Fitting an antibody Fv to the Rv0428c-like SH3 domain

The site to be covered is mostly β-strands and loops, where carboxylates, arginines and nonpolar patches sit close together. Burying a charged group strips away its water, so a binder must offer something in return while also fitting the greasy surface next door. The target is a histone acetyltransferase Rv0428c-like SH3 domain-containing protein, possibly just one domain of it.

Target sequence: MNLPEPGHRVVVRYMLPTGQATDALGELLSADAETVTVDGKRGVERIPRSAIIAAKEVPPPPAPRPRRHPSSPA

Starting Fv: VH: EVKLEESGGGLVQPGGSMKLSCATSGFTFSLNSMDWVRQSPEKGLEWVAEIFSEKFPNATYYAESVKGRFTISRDDSKRRVYLQMNTLRAEDTGIYYCTGNFSYDPGLNYWGQGTLVTVSA VL: DVVMTQTPLSLPVSLGNQASISCRSSQSFVSSKGNALIHWYLQKPGQSPKLLIYKVSNRASGVPDRFSGSGSGTDFTLKISRVEAEDLGVYFCSQNIQLPFTFGSGTKLEIK

In silico complex, binder last:
């Protein structure tokens, strides 16, 4: 698994005890030898590396569409 | 009301063993990571060990200074956390606190009142 | 290991005056949402540490608004706007984001 520097957007897929996988998607706060910390929509999650199936950097989310067409000032 | 209460401390000779216990109530124990932190005049506050919630089946981690000598464990049915301490050294002397990090509410961080461990010849 | 360096180590202050305590981490903690797990604790004489400020700037339940936290990157500050007698004790910062969790050495607030 190849994670970027902290501050970049990541997805971390990890295994739950039910045998199902879930994703933490958000800002990478830290990746040390034991855990990966992601600040996602549910809050800050500290995830043991032993539970991680896959992790990668992802692009920033698309910018929200403007309320007005960009060629129409005001 | 959240309560954490440590017990099992006392005087022990170097090389000896001791088991600390932490009784908890007032929160959903199975959803929380639990930690031991110790305090001494020489080193201040020092994290010792962590056991994750059942979301990460008993993932355990240790400070380098205690790795191989200490074992953290939990009994979710009794809402207790334990610290088995073997091969004790003088530098393990201190007040041992049980602490909780409550999942999905990182602003709740409660400490017990501590139990004193004295390792002296 | 992340080293958390507190200054000053001893802080004598007159009642009613402001106190300011600095905590510097050996590693930058980037959080665009301000959710770095940097916490402040107060240990009153004869008591265990108690959470005062969590995630840089959030007051724990029951903490008076004269306490405030701020900072980013490597530099974090706890301020007490009007020190009261009940505020004396030792203040600790911590980082709880990566193992091993580490604490500052403490700042002893003394009433002059």
């Amino acid at each position: 698994m190849n994670l970027p520097e902290p501050g970049h957007r990541v997805v971390v897929r990890y295994m739950l005890p039910t045998g199902q996988a879930t994703d933490a998607l958000g800002e990478l706060l830290s990746a040390d030898a034991e855990t990966v910390t992601v600040d996602g929509k549910r809050g800050v999650e500290r995830i043991p590396r032993s539970a991680i199936i896959a992790a990668k950097e992802v692009p920033p989310p698309p910018a929200p569409r403007p309320r007005r067409h960009p060629s129409s000032p005001a | 009301e959240v309560k954490l209460e440590e017990s099992g401390g006392g005087l022990v000779q170097p090389g000896g063993s001791m088991k600390l216990s932490c009784a908890t109530s007032g929160f959903t124990f199975s959803l929380n990571s639990m930690d031991w932190v110790r305090q001494s005049p020489e080193k201040g506050l020092e994290w010792v060990a962590e056991i994750f919630s059942e979301k990460f089946p008993n993932a355990t981690y240790y400070a380098e200074s205690v790795k191989g000598r200490f074992t953290i464990s939990r009994d979710d049915s009794k809402r207790r956390v334990y610290l088995q301490m073997n091969t004790l050294r003088a530098e393990d002397t201190g007040i041992y606190y049980c602490t909780g990090n409550f999942s999905y509410d990182p602003g709740l961080n409660y400490w017990g009142q501590g139990t004193l461990v004295t390792v002296s010849a | 290991d992340v080293v958390m360096t507190q200054t000053p180590l001893s802080l004598p202050v007159s009642l009613g005056n402001q106190a300011s305590i600095s905590c510097r981490s050996s590693q930058s903690f980037v959080s665009s949402k301000g959710n770095a797990l940097i916490h402040w604790y107060l240990q009153k004489p004869g008591q265990s540490p108690k959470l005062l400020i969590y995630k840089v700037s959030n007051r724990a339940s029951g903490v008076p608004d004269r306490f405030s936290g701020s900072g980013s990157g490597t530099d974090f500050t706890l301020k007490i706007s009007r020190v009261e007698a009940e505020d004396l004790g030792v203040y600790f910062c911590s980082q709880n984001i990566q193992l091993p969790f580490t604490f500052g050495s403490g700042t002893k607030l003394e009433i002059k």

All structures here, and all judgments of whether a mutation strengthens, weakens or preserves binding, are computed rather than measured. Binder residues carry H: or L: for the heavy or light chain and are numbered sequentially along each; target residues have no prefix. Each step mutates the baseline, the best design so far.

Step 1. L:Ser31→Gly + L:Phe101→His. The serine, in CDR-L1, only grazes Glu27, Leu29 and Asp39; the CDR-L3 phenylalanine lies against Arg46. The pair seems to hurt predicted binding and is dropped. No reliable complex emerges. Glycine may loosen its loop, or histidine may be a poorer partner for arginine.

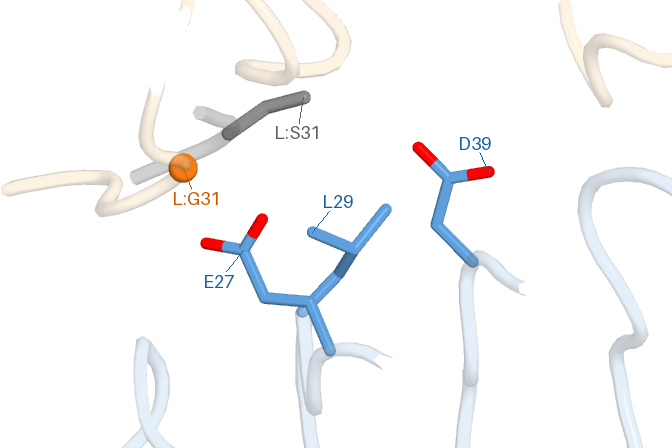
L:Ser31→Gly near Glu27, Leu29 and Asp39, with the old side chain gray, the new orange and target residues blue, as in all the close-ups. Each close-up shows one of several predicted models, with close polar atoms joined by dashes; a bond that most other predictions lack is treated as absent in the text.

Step 2. L:Ser32→Lys + L:Ile97→Thr. The serine hydrogen-bonds to Glu27 through side chain and backbone. The isoleucine touches Leu29 and Ser30, and its backbone bonds to Thr37. The computed effect is about neutral, so the baseline stays. Lysine keeps the backbone bond and adds one to the Gly7 backbone, while threonine preserves isoleucine's contacts, which may explain the even trade.

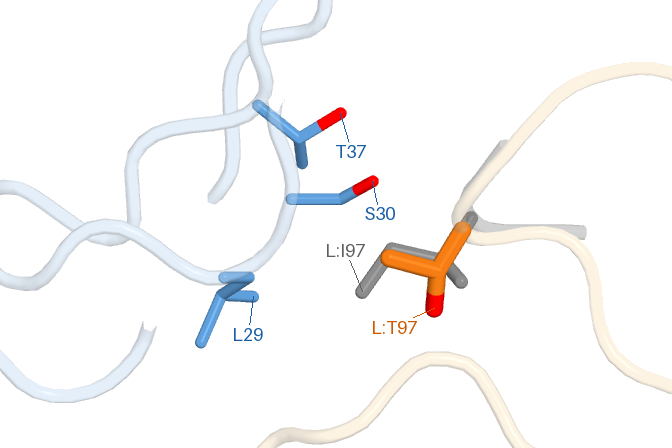
L:Ile97→Thr beside Leu29, Ser30 and Thr37.

Step 3. L:Ile97→Thr + L:Gln98→Pro. The isoleucine again starts against Leu29 and Ser30; the glutamine hydrogen-bonds to Ser30 and touches Asp32. The pair appears to improve predicted binding, and both mutations enter the baseline. Threonine now rests on Ser30 and Thr37, proline on Asp32, and L:Val30 reaches Pro6. Since hydrogen bonds are lost, the gain may come from proline stiffening CDR-L3, though neither mutation is isolated.

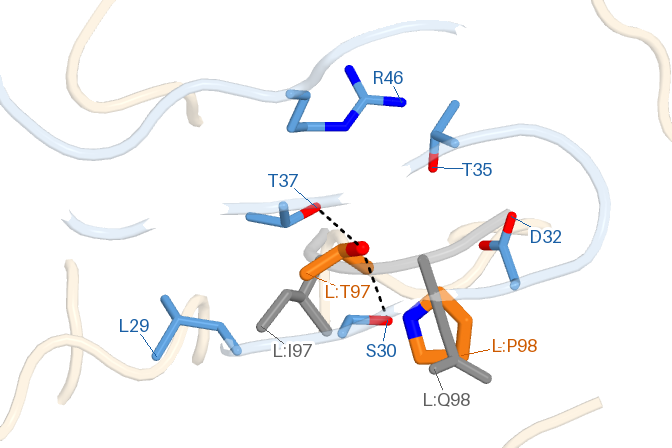
L:Ile97→Thr + L:Gln98→Pro with Leu29, Ser30, Asp32 and Thr37.

Step 4. L:Lys33→Asn + L:Leu37→Phe. In CDR-L1, the lysine forms a salt bridge with Asp39 and the leucine meets Val44. The model suggests serious harm to binding, and the baseline stands. The complex cannot be placed with confidence. Asparagine cannot balance the aspartate's charge, and a phenyl ring may crowd Val44.

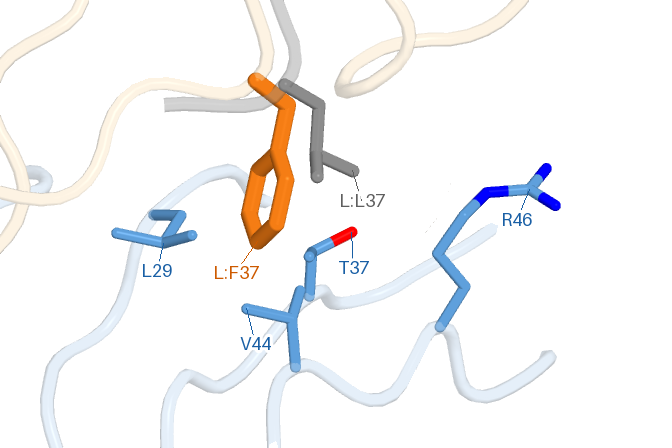
L:Leu37→Phe, laid onto the earlier pose, near Val44 and Arg46.

Step 5. H:Phe52→Tyr + L:Val30→Pro. The CDR-H2 phenylalanine covers Arg46 and Pro48; the valine touches Pro6 and Gly7. The prediction is unfavorable, and neither is kept. Tyrosine retains both contacts, but proline loses Gly7. Proline may distort CDR-L1, or the added hydroxyl may be buried without a partner.

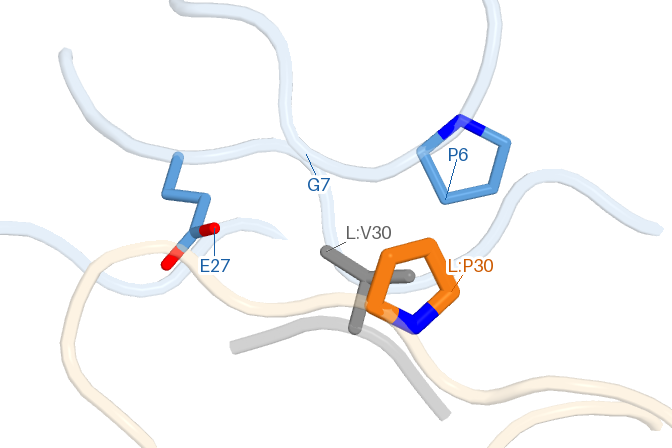
L:Val30→Pro beside Pro6, Gly7 and Glu27.

Step 6. H:Lys55→Asn + L:Ser31→Gly. This CDR-H2 lysine lies along Tyr14 and Leu16, hydrogen-bonds to Tyr14 and pairs with Glu45. The serine has only its glancing contacts. The pair appears to impair modelled binding severely and is discarded. No dependable pose remains. Asparagine lacks lysine's reach and charge, but the glycine, also present in step 1, may contribute.

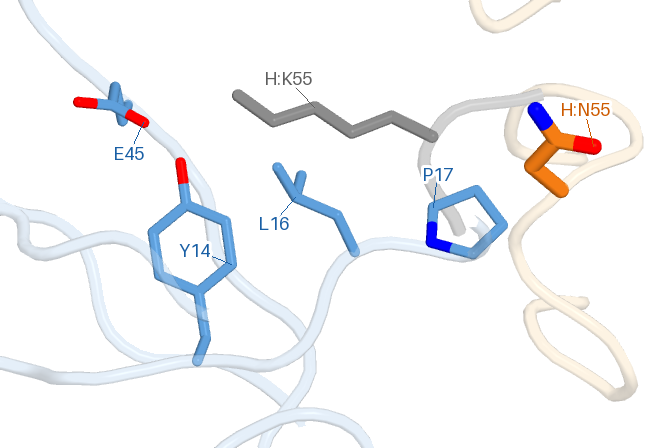
H:Lys55→Asn, laid onto the earlier pose, with Tyr14, Leu16 and Glu45.

Step 7. L:Asn35→Ser + L:Leu99→Asp. The asparagine hydrogen-bonds to Asp39. The leucine touches Glu34, and its backbone bonds to Asp32. Predicted binding seems to suffer badly, so the baseline holds. The model finds no convincing arrangement. A carboxylate placed near two others is probably repelled, and serine may fall short of Asp39.

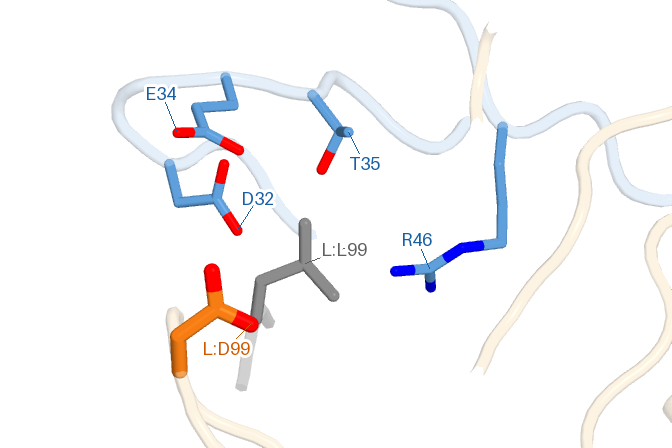
L:Leu99→Asp near Asp32, Glu34 and Arg46.

Step 8. H:Pro106→Gly + L:Val30→Leu. The CDR-H3 proline sits against Val44 and Arg46, the valine against Pro6 and Gly7. The computed result is strongly unfavorable, and the pair is set aside. The binding geometry becomes uncertain. Glycine gives up both proline's surface and its rigidity, while leucine may be too long for its niche.

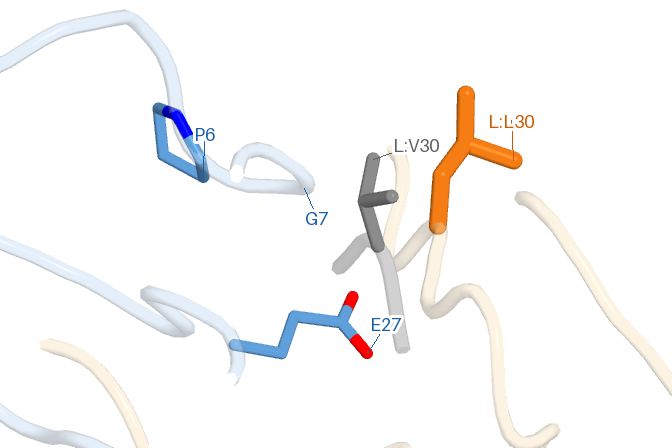
L:Val30→Leu beside Pro6, Gly7 and Glu27.

Step 9. H:Tyr104→Asp + L:Leu99→Phe. The CDR-H3 tyrosine lies against Arg42 and Glu45; the leucine contacts Asp32 and Glu34. Together they appear to weaken predicted binding, and the baseline is unchanged. Aspartate makes no lasting contact. Phenylalanine keeps the Asp32 bond but trades Glu34 for Thr35 and Arg46. L:Asn96 gains a backbone bond to Arg46, while H:Glu50 loses its salt bridge there and L:Thr97 leaves Thr37. The losses seem to outweigh the gains.

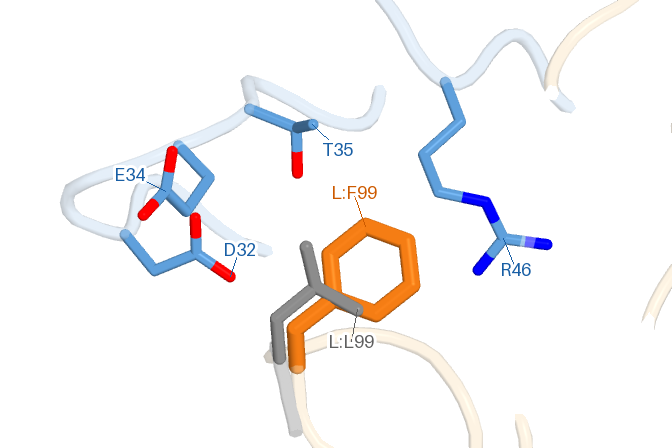
L:Leu99→Phe with Asp32, Glu34, Thr35 and Arg46.

Step 10. H:Glu50→Trp + L:Pro98→Gln. The CDR-H2 glutamate forms the salt bridge with Arg46, and the proline touches Asp32. The pair seems very damaging to modelled binding and is dropped. No trustworthy complex forms. Tryptophan puts bulk where the arginine had a countercharge, and glutamine undoes part of step 3.

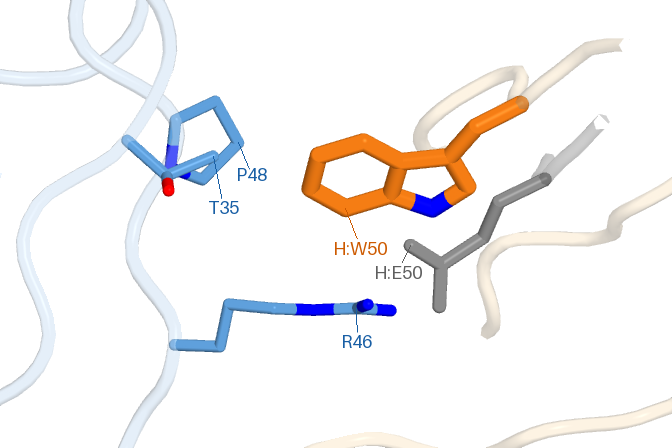
H:Glu50→Trp near Thr35, Arg46 and Pro48.

Step 11. H:Pro106→Met + L:Pro98→Thr. The first proline contacts Val44 and Arg46, the second Asp32. The prediction is highly unfavorable, so both prolines stay. The pose is unresolved. Each CDR3 loses a ring that restrains its backbone, which may matter more than any surface the replacements offer.

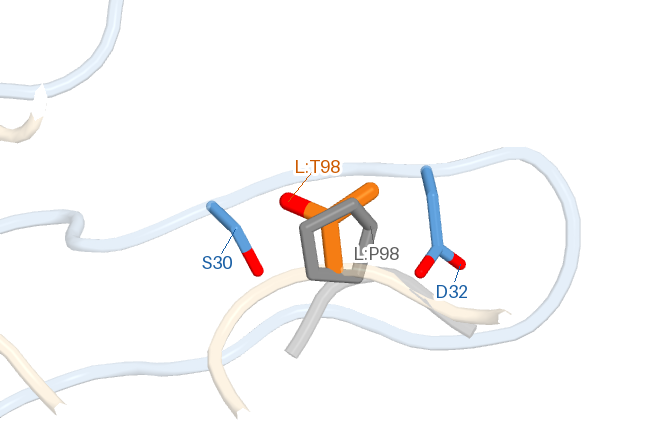
L:Pro98→Thr beside Ser30 and Asp32.

Step 12. H:Lys55→Leu + L:Thr97→Ile. The lysine engages Tyr14, Leu16 and Glu45; the threonine rests on Ser30 and Thr37. The pair appears to reduce computed binding sharply and is not kept. No credible pose is found. Isoleucine was compatible with the starting complex, so suspicion falls on leucine, which can form neither lysine's salt bridge nor its hydrogen bond.

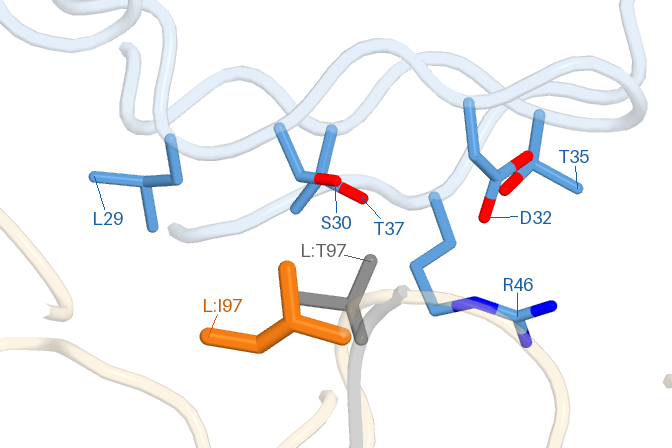
L:Thr97→Ile with Leu29, Ser30 and Thr37.

Step 13. H:Glu50→Asp + L:Leu37→Ile. The glutamate pairs with Arg46, and the leucine meets Val44. In the model this seems to hurt binding greatly, and the baseline remains. The docking is again uncertain. Both swaps preserve chemistry but alter shape: aspartate may not reach Arg46, and isoleucine branches closer to the backbone.

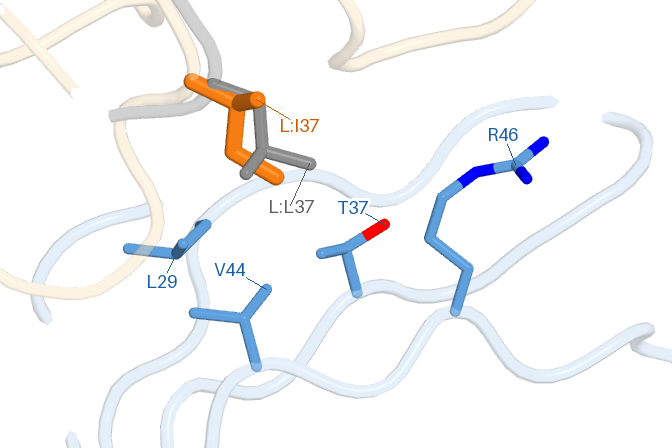
L:Leu37→Ile, laid onto the earlier pose, near Val44 and Arg46.

Step 14. H:Ser33→Tyr + L:Ser32→Lys. The CDR-H1 serine has no stable target contact; the light-chain serine hydrogen-bonds to Glu27. The computed effect is favorable, and both join the baseline. Tyrosine lies against Arg46 and hydrogen-bonds to its backbone. Lysine touches Gly7 and keeps the backbone bond to Glu27. The new Arg46 contact is a plausible cause, given that lysine belonged to a neutral pair in step 2, but tyrosine is not added alone.

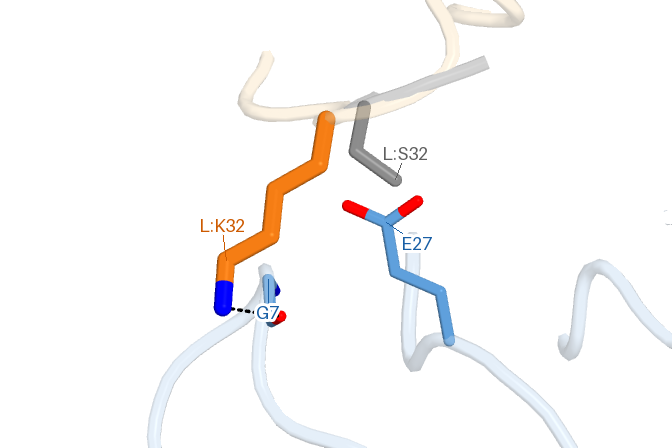
L:Ser32→Lys beside Gly7 and Glu27.

Step 15. L:Thr97→Asn. The threonine fits against Ser30 and Thr37. This mutation appears to impair predicted binding severely and is rejected. Asparagine hydrogen-bonds to Ser30, but the snug contacts vanish, as does the backbone bond from L:Leu99 to Asp32. Threonine and isoleucine both branch at the β-carbon, and that shape may hold CDR-L3 in place.

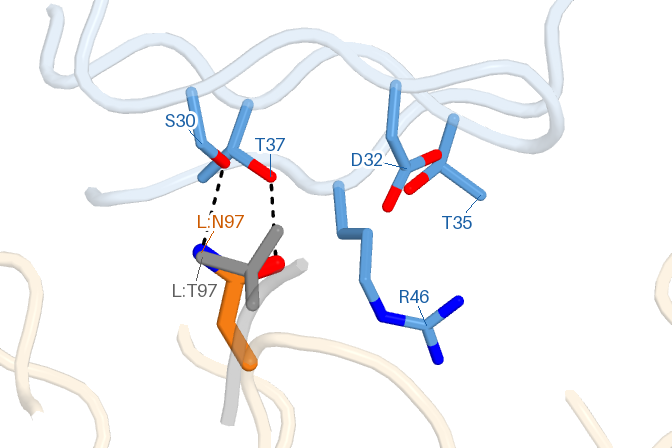
L:Thr97→Asn with Ser30, Asp32 and Thr37.

Step 16. H:Phe56→Thr + L:Asn96→Glu. The CDR-H2 phenylalanine nestles among Tyr14, Ile47, Pro48 and Ala51; the asparagine just brushes Arg46. Modelled binding seems to fall steeply, and the pair is discarded. No well-defined complex results. Threonine is probably too small for this nonpolar patch, and the glutamate's own effect cannot be separated.

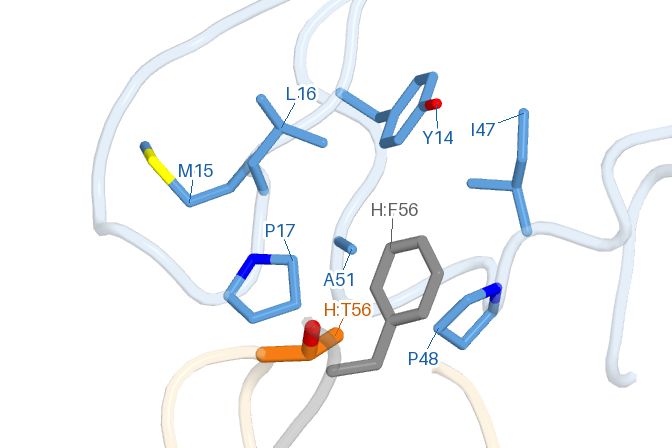
H:Phe56→Thr amid Tyr14, Ile47, Pro48 and Ala51.

Step 17. H:Asn32→Tyr. This CDR-H1 asparagine has no persistent contact with the target. The prediction is favorable, and the mutation enters the baseline. Tyrosine makes no persistent contact either, but H:Asp105 now touches Gly43 and hydrogen-bonds to the Val44 backbone through both main chain and side chain. H:Tyr104 gives up its backbone bond to Val44, and H:Tyr33 its bond to Arg46. The benefit is presumably indirect, through a repositioned CDR-H3.

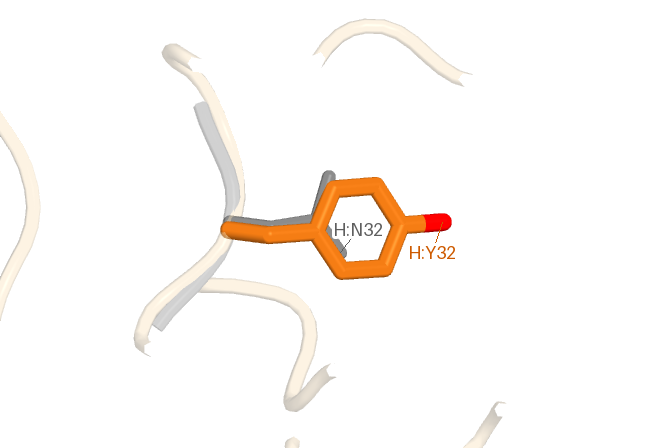
H:Asn32→Tyr, with no target residue close enough to draw.

Step 18. H:Tyr33→Glu. The tyrosine now only skims Arg46. The mutation appears to impair predicted binding, so tyrosine stays. Glutamate also only skims the arginine, forming no salt bridge. H:Asp105 loses Gly43, and L:Thr97 loses the hydrogen bonds it has by now formed with Ser30 and Thr37. Direct contacts do not explain this; the ring may support neighboring loops.

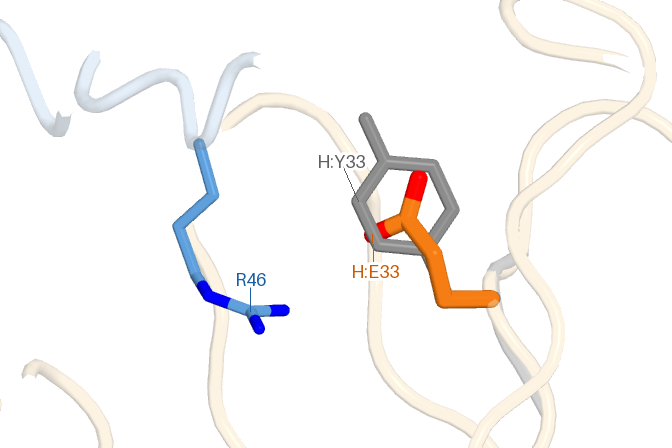
H:Tyr33→Glu beside Arg46.

The best design is the baseline from step 17, carrying H:Asn32→Tyr + H:Ser33→Tyr + L:Ser32→Lys + L:Ile97→Thr + L:Gln98→Pro. It is predicted to bind far better than the start, with a confidently modelled interface.

Final Fv: VH: EVKLEESGGGLVQPGGSMKLSCATSGFTFSLYYMDWVRQSPEKGLEWVAEIFSEKFPNATYYAESVKGRFTISRDDSKRRVYLQMNTLRAEDTGIYYCTGNFSYDPGLNYWGQGTLVTVSA VL: DVVMTQTPLSLPVSLGNQASISCRSSQSFVSKKGNALIHWYLQKPGQSPKLLIYKVSNRASGVPDRFSGSGSGTDFTLKISRVEAEDLGVYFCSQNTPLPFTFGSGTKLEIK

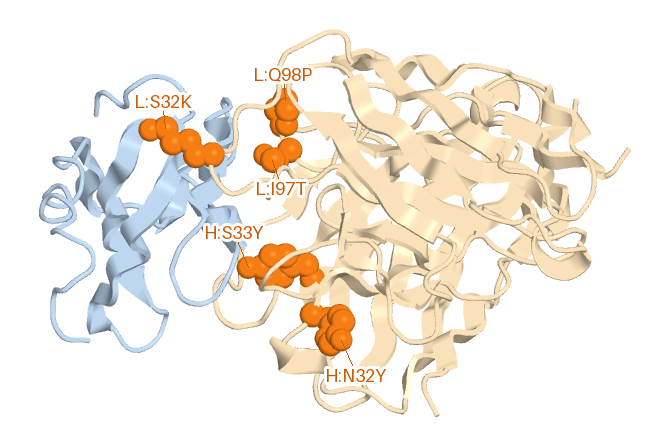
The final complex, with the target pale blue, the binder pale orange and side chains that differ from the start as orange spheres.

The predictions favor a binder that surrounds Arg46, with H:Glu50 supplying a full-length countercharge and H:Phe52, H:Pro106, L:Leu37 and L:Phe101 supplying nonpolar cover. They favor an aromatic ring at H:56 for the patch around Tyr14 and Ile47, and another at H:104 against Arg42 and Glu45. The target's carboxylates are met by H:Lys55 at Glu45, by L:Lys33 and L:Asn35 at Asp39, and by L:Lys32 at Glu27. CDR-L3 fares best with a small β-branched residue at L:97, proline at L:98 and leucine at L:99. Tyrosines at H:32 and H:33 seem to work from behind the interface, where H:Asp105 holds the Val44 backbone.

The predictions disfavor removing those charge pairs, replacing the CDR3 prolines, reshaping L:Val30 or L:Leu37, and putting acidic side chains at H:33, H:104 or L:99. Most of these warnings come from paired mutations, so they are less certain for any single position than the results at L:97, H:32 and H:33.